Reading a Minibinder's Interface with a Fungal Hydrolase

The starting design is a 63-residue minibinder that lays its first strand alongside a strand of its target, an alpha/beta hydrolase from Agaricomycetes, and rests a helix against a neighbouring target helix.

Target sequence: MGGLDSSLYPGISPDIQVHSGFRDDQARTASEILQGVQTAMSKFGASSVTLVGHSLGAALSLLDSIYLPLQLPSGTTFQTILYGLPRVGNQAFANYVDANIHLTHINNLKDPVPIIPKKSFGYVNPSGEVHIRETGGWAACPGQDNPSTKCIVGDVPNVIMGDVPNHYGPYNGIEMYC

Starting design: MKYTLSLTRIPPSPKENYSTSKDDLLELVDELEKRQKKDPKIKSKPVVLKDGTKVILSFKEKK

Predicted structure:
Amino acid sequence: MGGLDSSLYPGISPDIQVHSGFRDDQARTASEILQGVQTAMSKFGASSVTLVGHSLGAALSLLDSIYLPLQLPSGTTFQTILYGLPRVGNQAFANYVDANIHLTHINNLKDPVPIIPKKSFGYVNPSGEVHIRETGGWAACPGQDNPSTKCIVGDVPNVIMGDVPNHYGPYNGIEMYC
Amino acid sequence: MKYTLSLTRIPPSPKENYSTSKDDLLELVDELEKRQKKDPKIKSKPVVLKDGTKVILSFKEKK
Repeated sequence: MGGLDSSLYPGISPDIQVHSGFRDDQARTASEILQGVQTAMSKFGASSVTLVGHSLGAALSLLDSIYLPLQLPSGTTFQTILYGLPRVGNQAFANYVDANIHLTHINNLKDPVPIIPKKSFGYVNPSGEVHIRETGGWAACPGQDNPSTKCIVGDVPNVIMGDVPNHYGPYNGIEMYC
Repeated sequence: MKYTLSLTRIPPSPKENYSTSKDDLLELVDELEKRQKKDPKIKSKPVVLKDGTKVILSFKEKK
């Protein structure tokens, strides 16, 4: 894990540590994303932004959810909806997300992606999990890494218990790829 | 009328070329603006960025 770049994330605590691969990938395109969002908001008169992502895109969109509000006008509102989100950062990261980001992250069936990297490596999922269960219902999963068997951590305690095809959907009839 | 901007990131198809221009996302914004008059729901063509994700811009009328 590594810290967030203070030039991209002004005022972010160095205690916040994230997956260095996800951090470096988001940093590679941060300027282009910001310029695109600023220009689109101006041309269309938008003051609300919804961030959506799947898998790797979910991890990078979560980082955008921290990055963009720090760079955009304070009147801009954000909502983030992620599918198959892996763990991105440490306890301090998850706490920051819970306090500052309007996040829902949706986990499908027995997808093993949301339970990696392991918590034993210092990784923590933020709050806001919704778990789609094989019984056809959705479970709201309060708190970080909810251990209930109705939630992804309890349903898939390790990657061996997971079912990788579930990662690719459908998410209760919602298609991620057209 | 107010809009919500949606920015979607997904993994690319295996054979897609990565963007080599820093202006590729801005070109998508220009394309969307030109199409706005003809289509009340607007969604860009996807572009694959240097971070290995496919990005799609879209707009929804707020309400």

Binder residues Leu5, Leu7 and Arg9 pair through backbone hydrogen bonds with target Ser48, Thr50, Val52 and His54. The binder's helix runs along the target from Glu32 to Phe44. All structures here, and all verdicts on binding, come from computation rather than measurement. Each candidate mutates the binder and is compared with the baseline, the best design so far.

Problem. Binder Leu7 contacts target Ile33 and Leu51, while Arg9 forms a salt bridge with target Asp64. How would L7N/R9V change the interaction?

Solution. It is predicted to weaken it greatly, and no reliable binding arrangement emerges. Removing both a hydrophobic contact and a charge pair could explain this, but their shares cannot be separated.

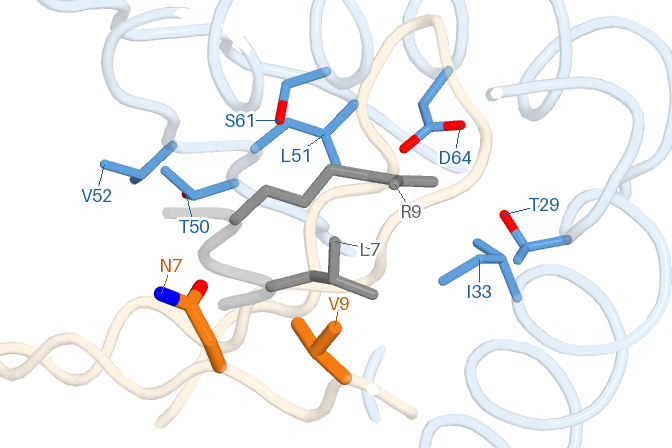
L7N/R9V overlaid on the earlier pose near target Ile33, Leu51 and Asp64, with old side chains gray, new ones orange and target residues blue. Throughout, dashed lines are the polar contacts of just the one model drawn; the text goes by what most predictions agree on, which may be fewer bonds.

Problem. Binder Ser6 grazes target Thr50 and Val52, and Phe59 lies against target Ala40 and Phe44. Which direction does binding move with S6T/F59I?

Solution. Upward, by prediction, and both mutations enter the baseline. Thr6 settles against target Thr50, while Ile59 keeps only the Phe44 contact. Both new residues are beta-branched, which may suit their strands.

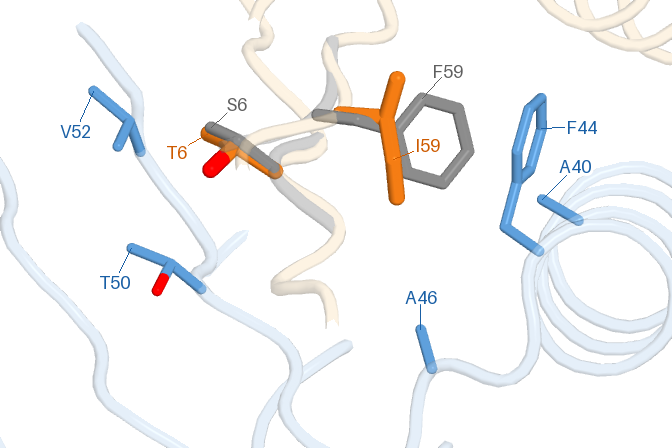
S6T/F59I near target Ala40, Phe44 and Thr50.

Problem. Binder Asp24 brushes target Glu32, and Pro46 has no lasting target contact. Is D24N/P46S one to keep, cut or shrug at?

Solution. Keep; predicted binding improves, and both carry forward. Neither position gains contacts, but binder Tyr3 now makes a backbone hydrogen bond with target Phe44, and Leu5 trades target Val37 for Met41 and Phe44. Removing a negative charge near Glu32 may help, as may freeing a strand of proline.

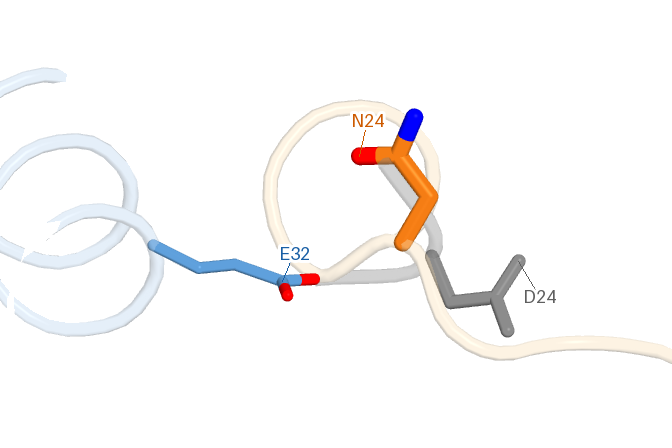
D24N beside target Glu32.

Problem. Binder Leu5 nestles among target Ala40, Met41, Phe44 and Ala46, and Lys50 meets target Arg28 and Thr29. If the budget covers only improvements, does L5N/K50I qualify?

Solution. It doesn't; predicted binding falls sharply. Asn5 keeps the strand pairing and hydrogen-bonds to the target's Met41 backbone, but of its nonpolar contacts only Ala40 remains. Ile50 holds target Arg28 and loses Thr29. A polar amide probably suits the greasy patch poorly, though K50I may contribute.

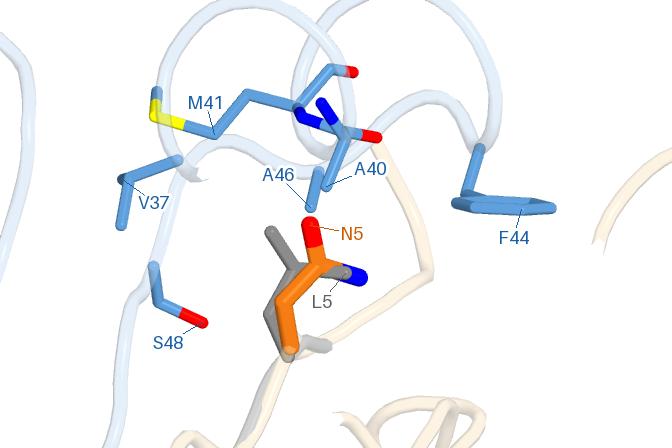
L5N among target Ala40, Met41, Phe44 and Ala46.

Problem. Binder Lys2 skims target Phe44 and Gly45, and Thr4 leans on target Ser48. Would K2S/T4N make the complex more or less stable?

Solution. Less stable, in the model. Asn4 hydrogen-bonds to target Ser48 and Thr50, but binder Tyr3 shifts from Phe44 toward Ser47, and Leu5 loses Met41. The new polar bonds apparently do not repay the lost packing.

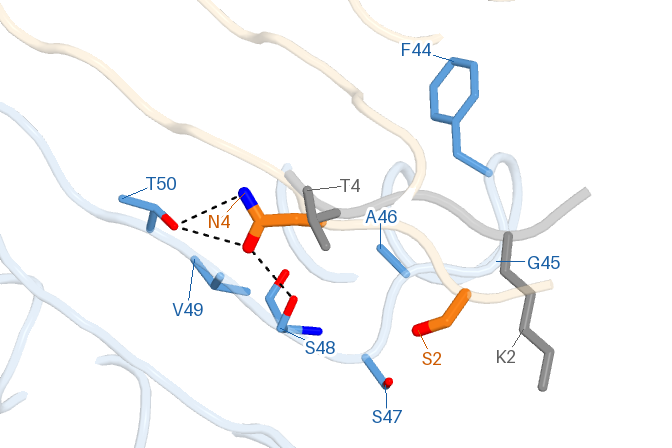
K2S/T4N near target Phe44, Ser47, Ser48 and Thr50.

Problem. Binder Thr6 contacts target Thr50, Leu26 covers target Gln35 and Thr39, and Leu57 just reaches target Ala40. Does T6I/L26M/L57Q gain or lose affinity?

Solution. It loses a great deal of predicted affinity. Ile6 only grazes the target strand, Met26 keeps Thr39 alone, and Gln57 makes no lasting contact. Packing thins at all three sites, so no single mutation can be blamed.

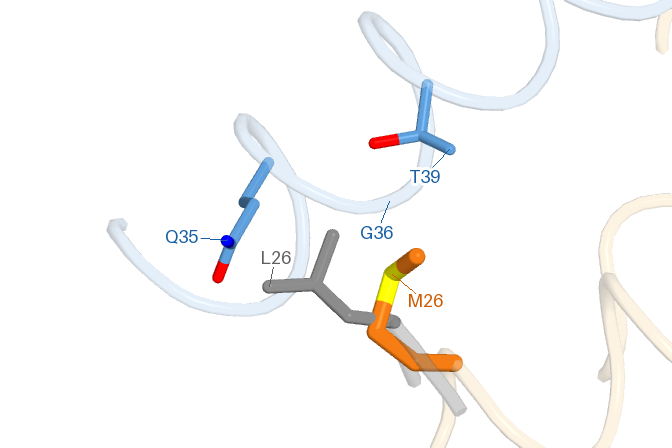
L26M beside target Gln35 and Thr39.

Problem. Binder Thr4 rests on target Ser48, Leu26 on target Gln35 and Thr39, and Thr53 on target Leu56. How would T4D/L26V/T53I change the interaction?

Solution. It is predicted to strengthen it, and all three join the baseline. Asp4 eases off Ser48, Val26 keeps only Gln35, and Ile53 offers Leu56 a more hydrophobic partner. Binder Arg9 gains a hydrogen bond to target Thr29 as Asp51 loses one. These mixed changes do not clearly explain the gain.

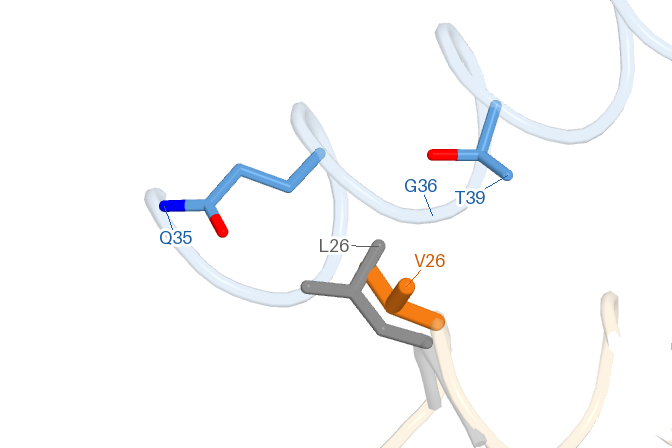
L26V beside target Gln35 and Thr39.

Problem. Binder Leu5 fills the patch around target Met41 and Phe44, while Glu33 contacts Phe44 and forms a salt bridge with target Lys43. Which way does binding move with L5I/E33M?

Solution. Steeply downward, by prediction. Ile5 loses Phe44, as does binder Leu32. Met33 still touches Lys43 and Phe44 but cannot pair charges, a plausible cost alongside the looser packing.

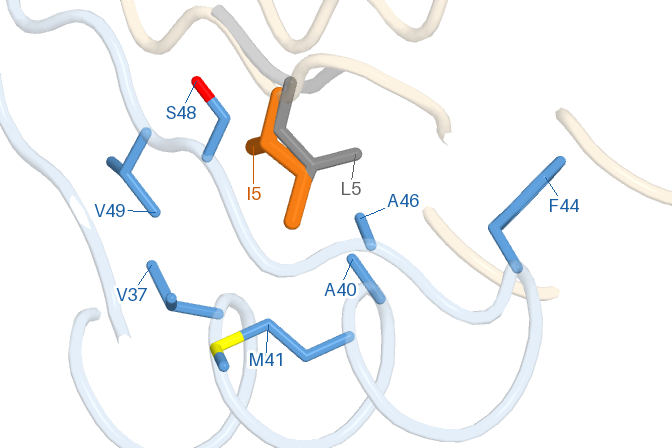
L5I among target Ala40, Met41, Phe44 and Val49.

Problem. Binder Leu5 occupies that same patch, and Asp30 makes another salt bridge to target Lys43. What is the call on L5I/D30E: keep, cut or indifferent?

Solution. Indifferent; predicted binding is about flat, and the baseline stays. Ile5 retains strand pairing and target Ala46 and Val49, while Glu30 hardly reaches Lys43. Tolerance of Ile5 here points toward E33M in the previous loss, without isolating it.

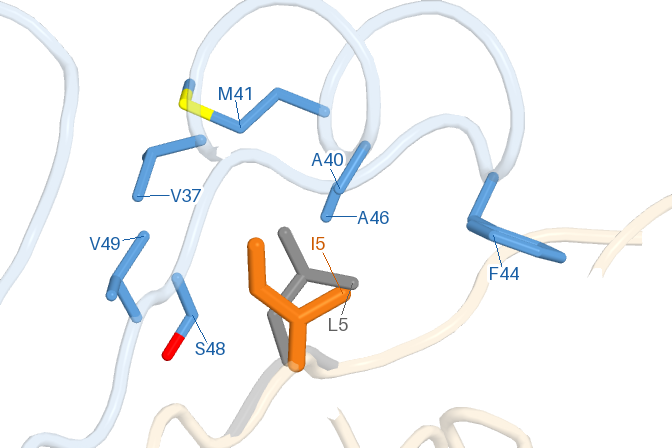
L5I near target Phe44, Ala46 and Val49.

Problem. Binder Leu5 sits in the hydrophobic patch, Glu33 pairs with target Lys43, and Ile53 contacts target Leu56. Does L5D/E33D/I53L qualify as an improvement?

Solution. It doesn't; predicted binding drops heavily, with no dependable placement of the binder. Burying aspartate among nonpolar groups is a likely cost, echoing Asn5, though the other mutations may add to it.

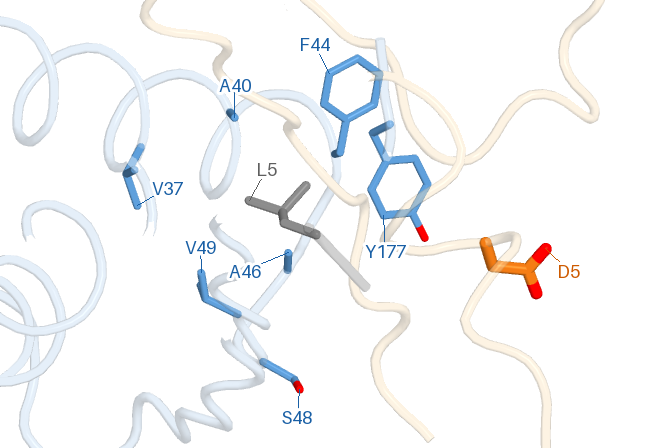
L5D overlaid on the earlier pose near target Ala40, Phe44 and Val49.

Problem. Binder Leu32 and Glu33 both touch target Phe44, and Glu33 also pairs with Lys43. With L32M/E33D, is the complex more or less stable?

Solution. Less stable, as modelled. Yet both new residues keep those contacts, salt bridge included, so the contacts leave this loss unexplained.

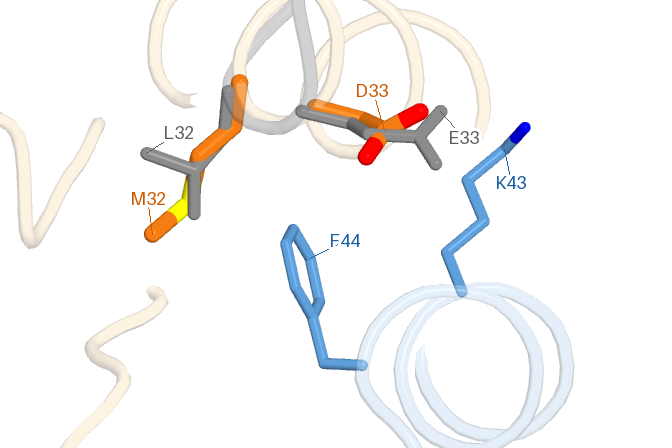
L32M/E33D beside target Lys43 and Phe44.

Problem. Binder Leu5 contacts the patch around target Met41, while Arg9 reaches target Thr29, Ile33, Gly57, Leu60 and Asp64. Does L5I/R9Q gain or lose affinity?

Solution. Neither; predicted affinity is roughly conserved, so the baseline stands. Ile5 keeps target Ala40 and Ala46. Gln9 preserves strand pairing, touches Gly57 and hydrogen-bonds to Asp64, suggesting that a neutral donor can replace the charge.

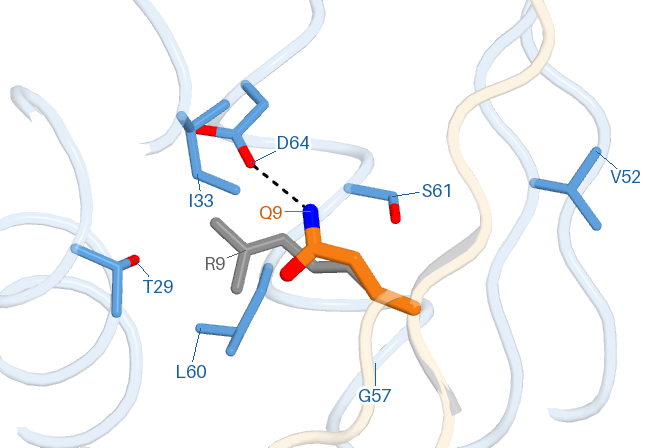
R9Q near target Thr29, Gly57 and Asp64.

Problem. Binder Arg9 and Asp30 form salt bridges with target Asp64 and Lys43, respectively. How would R9Q/D30E change the interaction?

Solution. By prediction, it likely wouldn't, and neither mutation is adopted. Gln9 again hydrogen-bonds to Asp64, and Glu30 only brushes Lys43. Both salt bridges appear dispensable here, perhaps because binder Glu33 remains to partner Lys43.

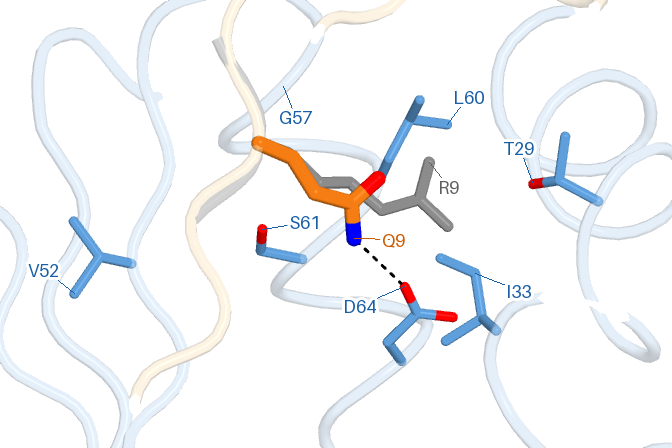
R9Q near target Gly57, Leu60 and Asp64.

Problem. Binder Asp4 grazes target Ser48, and Thr8 lies against target Val52. Which direction does binding move with D4K/T8I?

Solution. Nowhere much; the prediction stays flat and the baseline is unchanged. Both new residues keep similar contacts, although binder Arg9 loses several. Tolerance of a charge reversal suggests that position 4 is largely exposed.

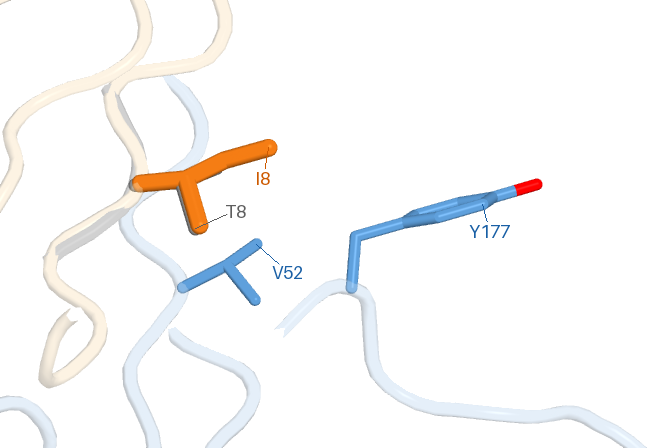
T8I near target Val52 and Tyr177.

Problem. Binder Leu32 contacts target Phe44, and Leu57 contacts target Ala40. What is the call on L32F/L57R?

Solution. Cut; predicted binding worsens greatly, and no trustworthy complex emerges. A bulkier ring may crowd Phe44, or arginine may bring charge into a nonpolar contact, as the polar Gln57 also appeared in a large loss.

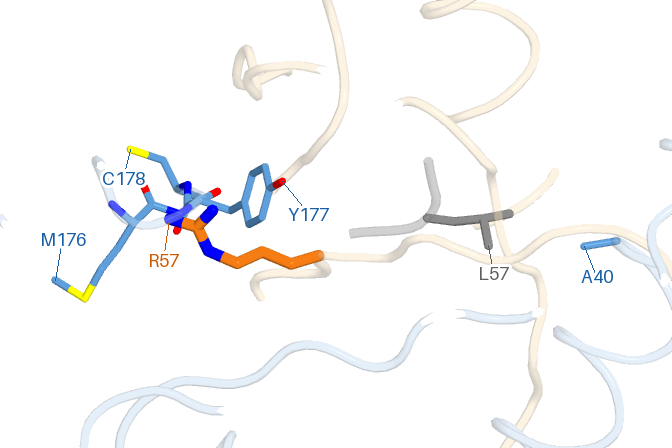
L57R overlaid on the earlier pose near target Ala40, Met176 and Tyr177.

The best design overall carries T4D/S6T/D24N/L26V/P46S/T53I/F59I. It is predicted to bind far better than the start, with a confidently modelled interface.

Final design: MKYDLTLTRIPPSPKENYSTSKDNLVELVDELEKRQKKDPKIKSKSVVLKDGIKVILSIKEKK

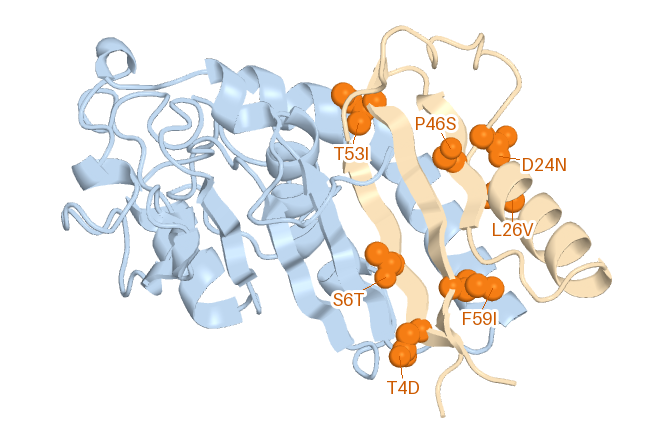
The final complex, with the target pale blue, the binder pale orange and side chains that differ from the start as orange spheres.

The predictions favor a binder strand paired with the target from Ser48 to His54 and backed by hydrophobic side chains. Binder position 5 suits leucine, sometimes tolerating isoleucine, against the target's Ala40 and Met41 patch. Leu7 covers target Ile33, and position 9 suits arginine or glutamine, each able to donate a hydrogen bond to target Asp64. Binder Leu25 and Val29 lie along the target helix, while Leu32, Leu57 and Ile59 supply aliphatic contacts around target Ala40 and Phe44. Glutamate is the favored choice at binder position 33, facing target Lys43, whereas positions 4, 8 and 30 look more forgiving.

The predictions argue against polar or charged residues at binder positions 5, 7 and 57, and against replacing Leu32 or Glu33. Because every candidate combines mutations, each of these preferences remains an inference.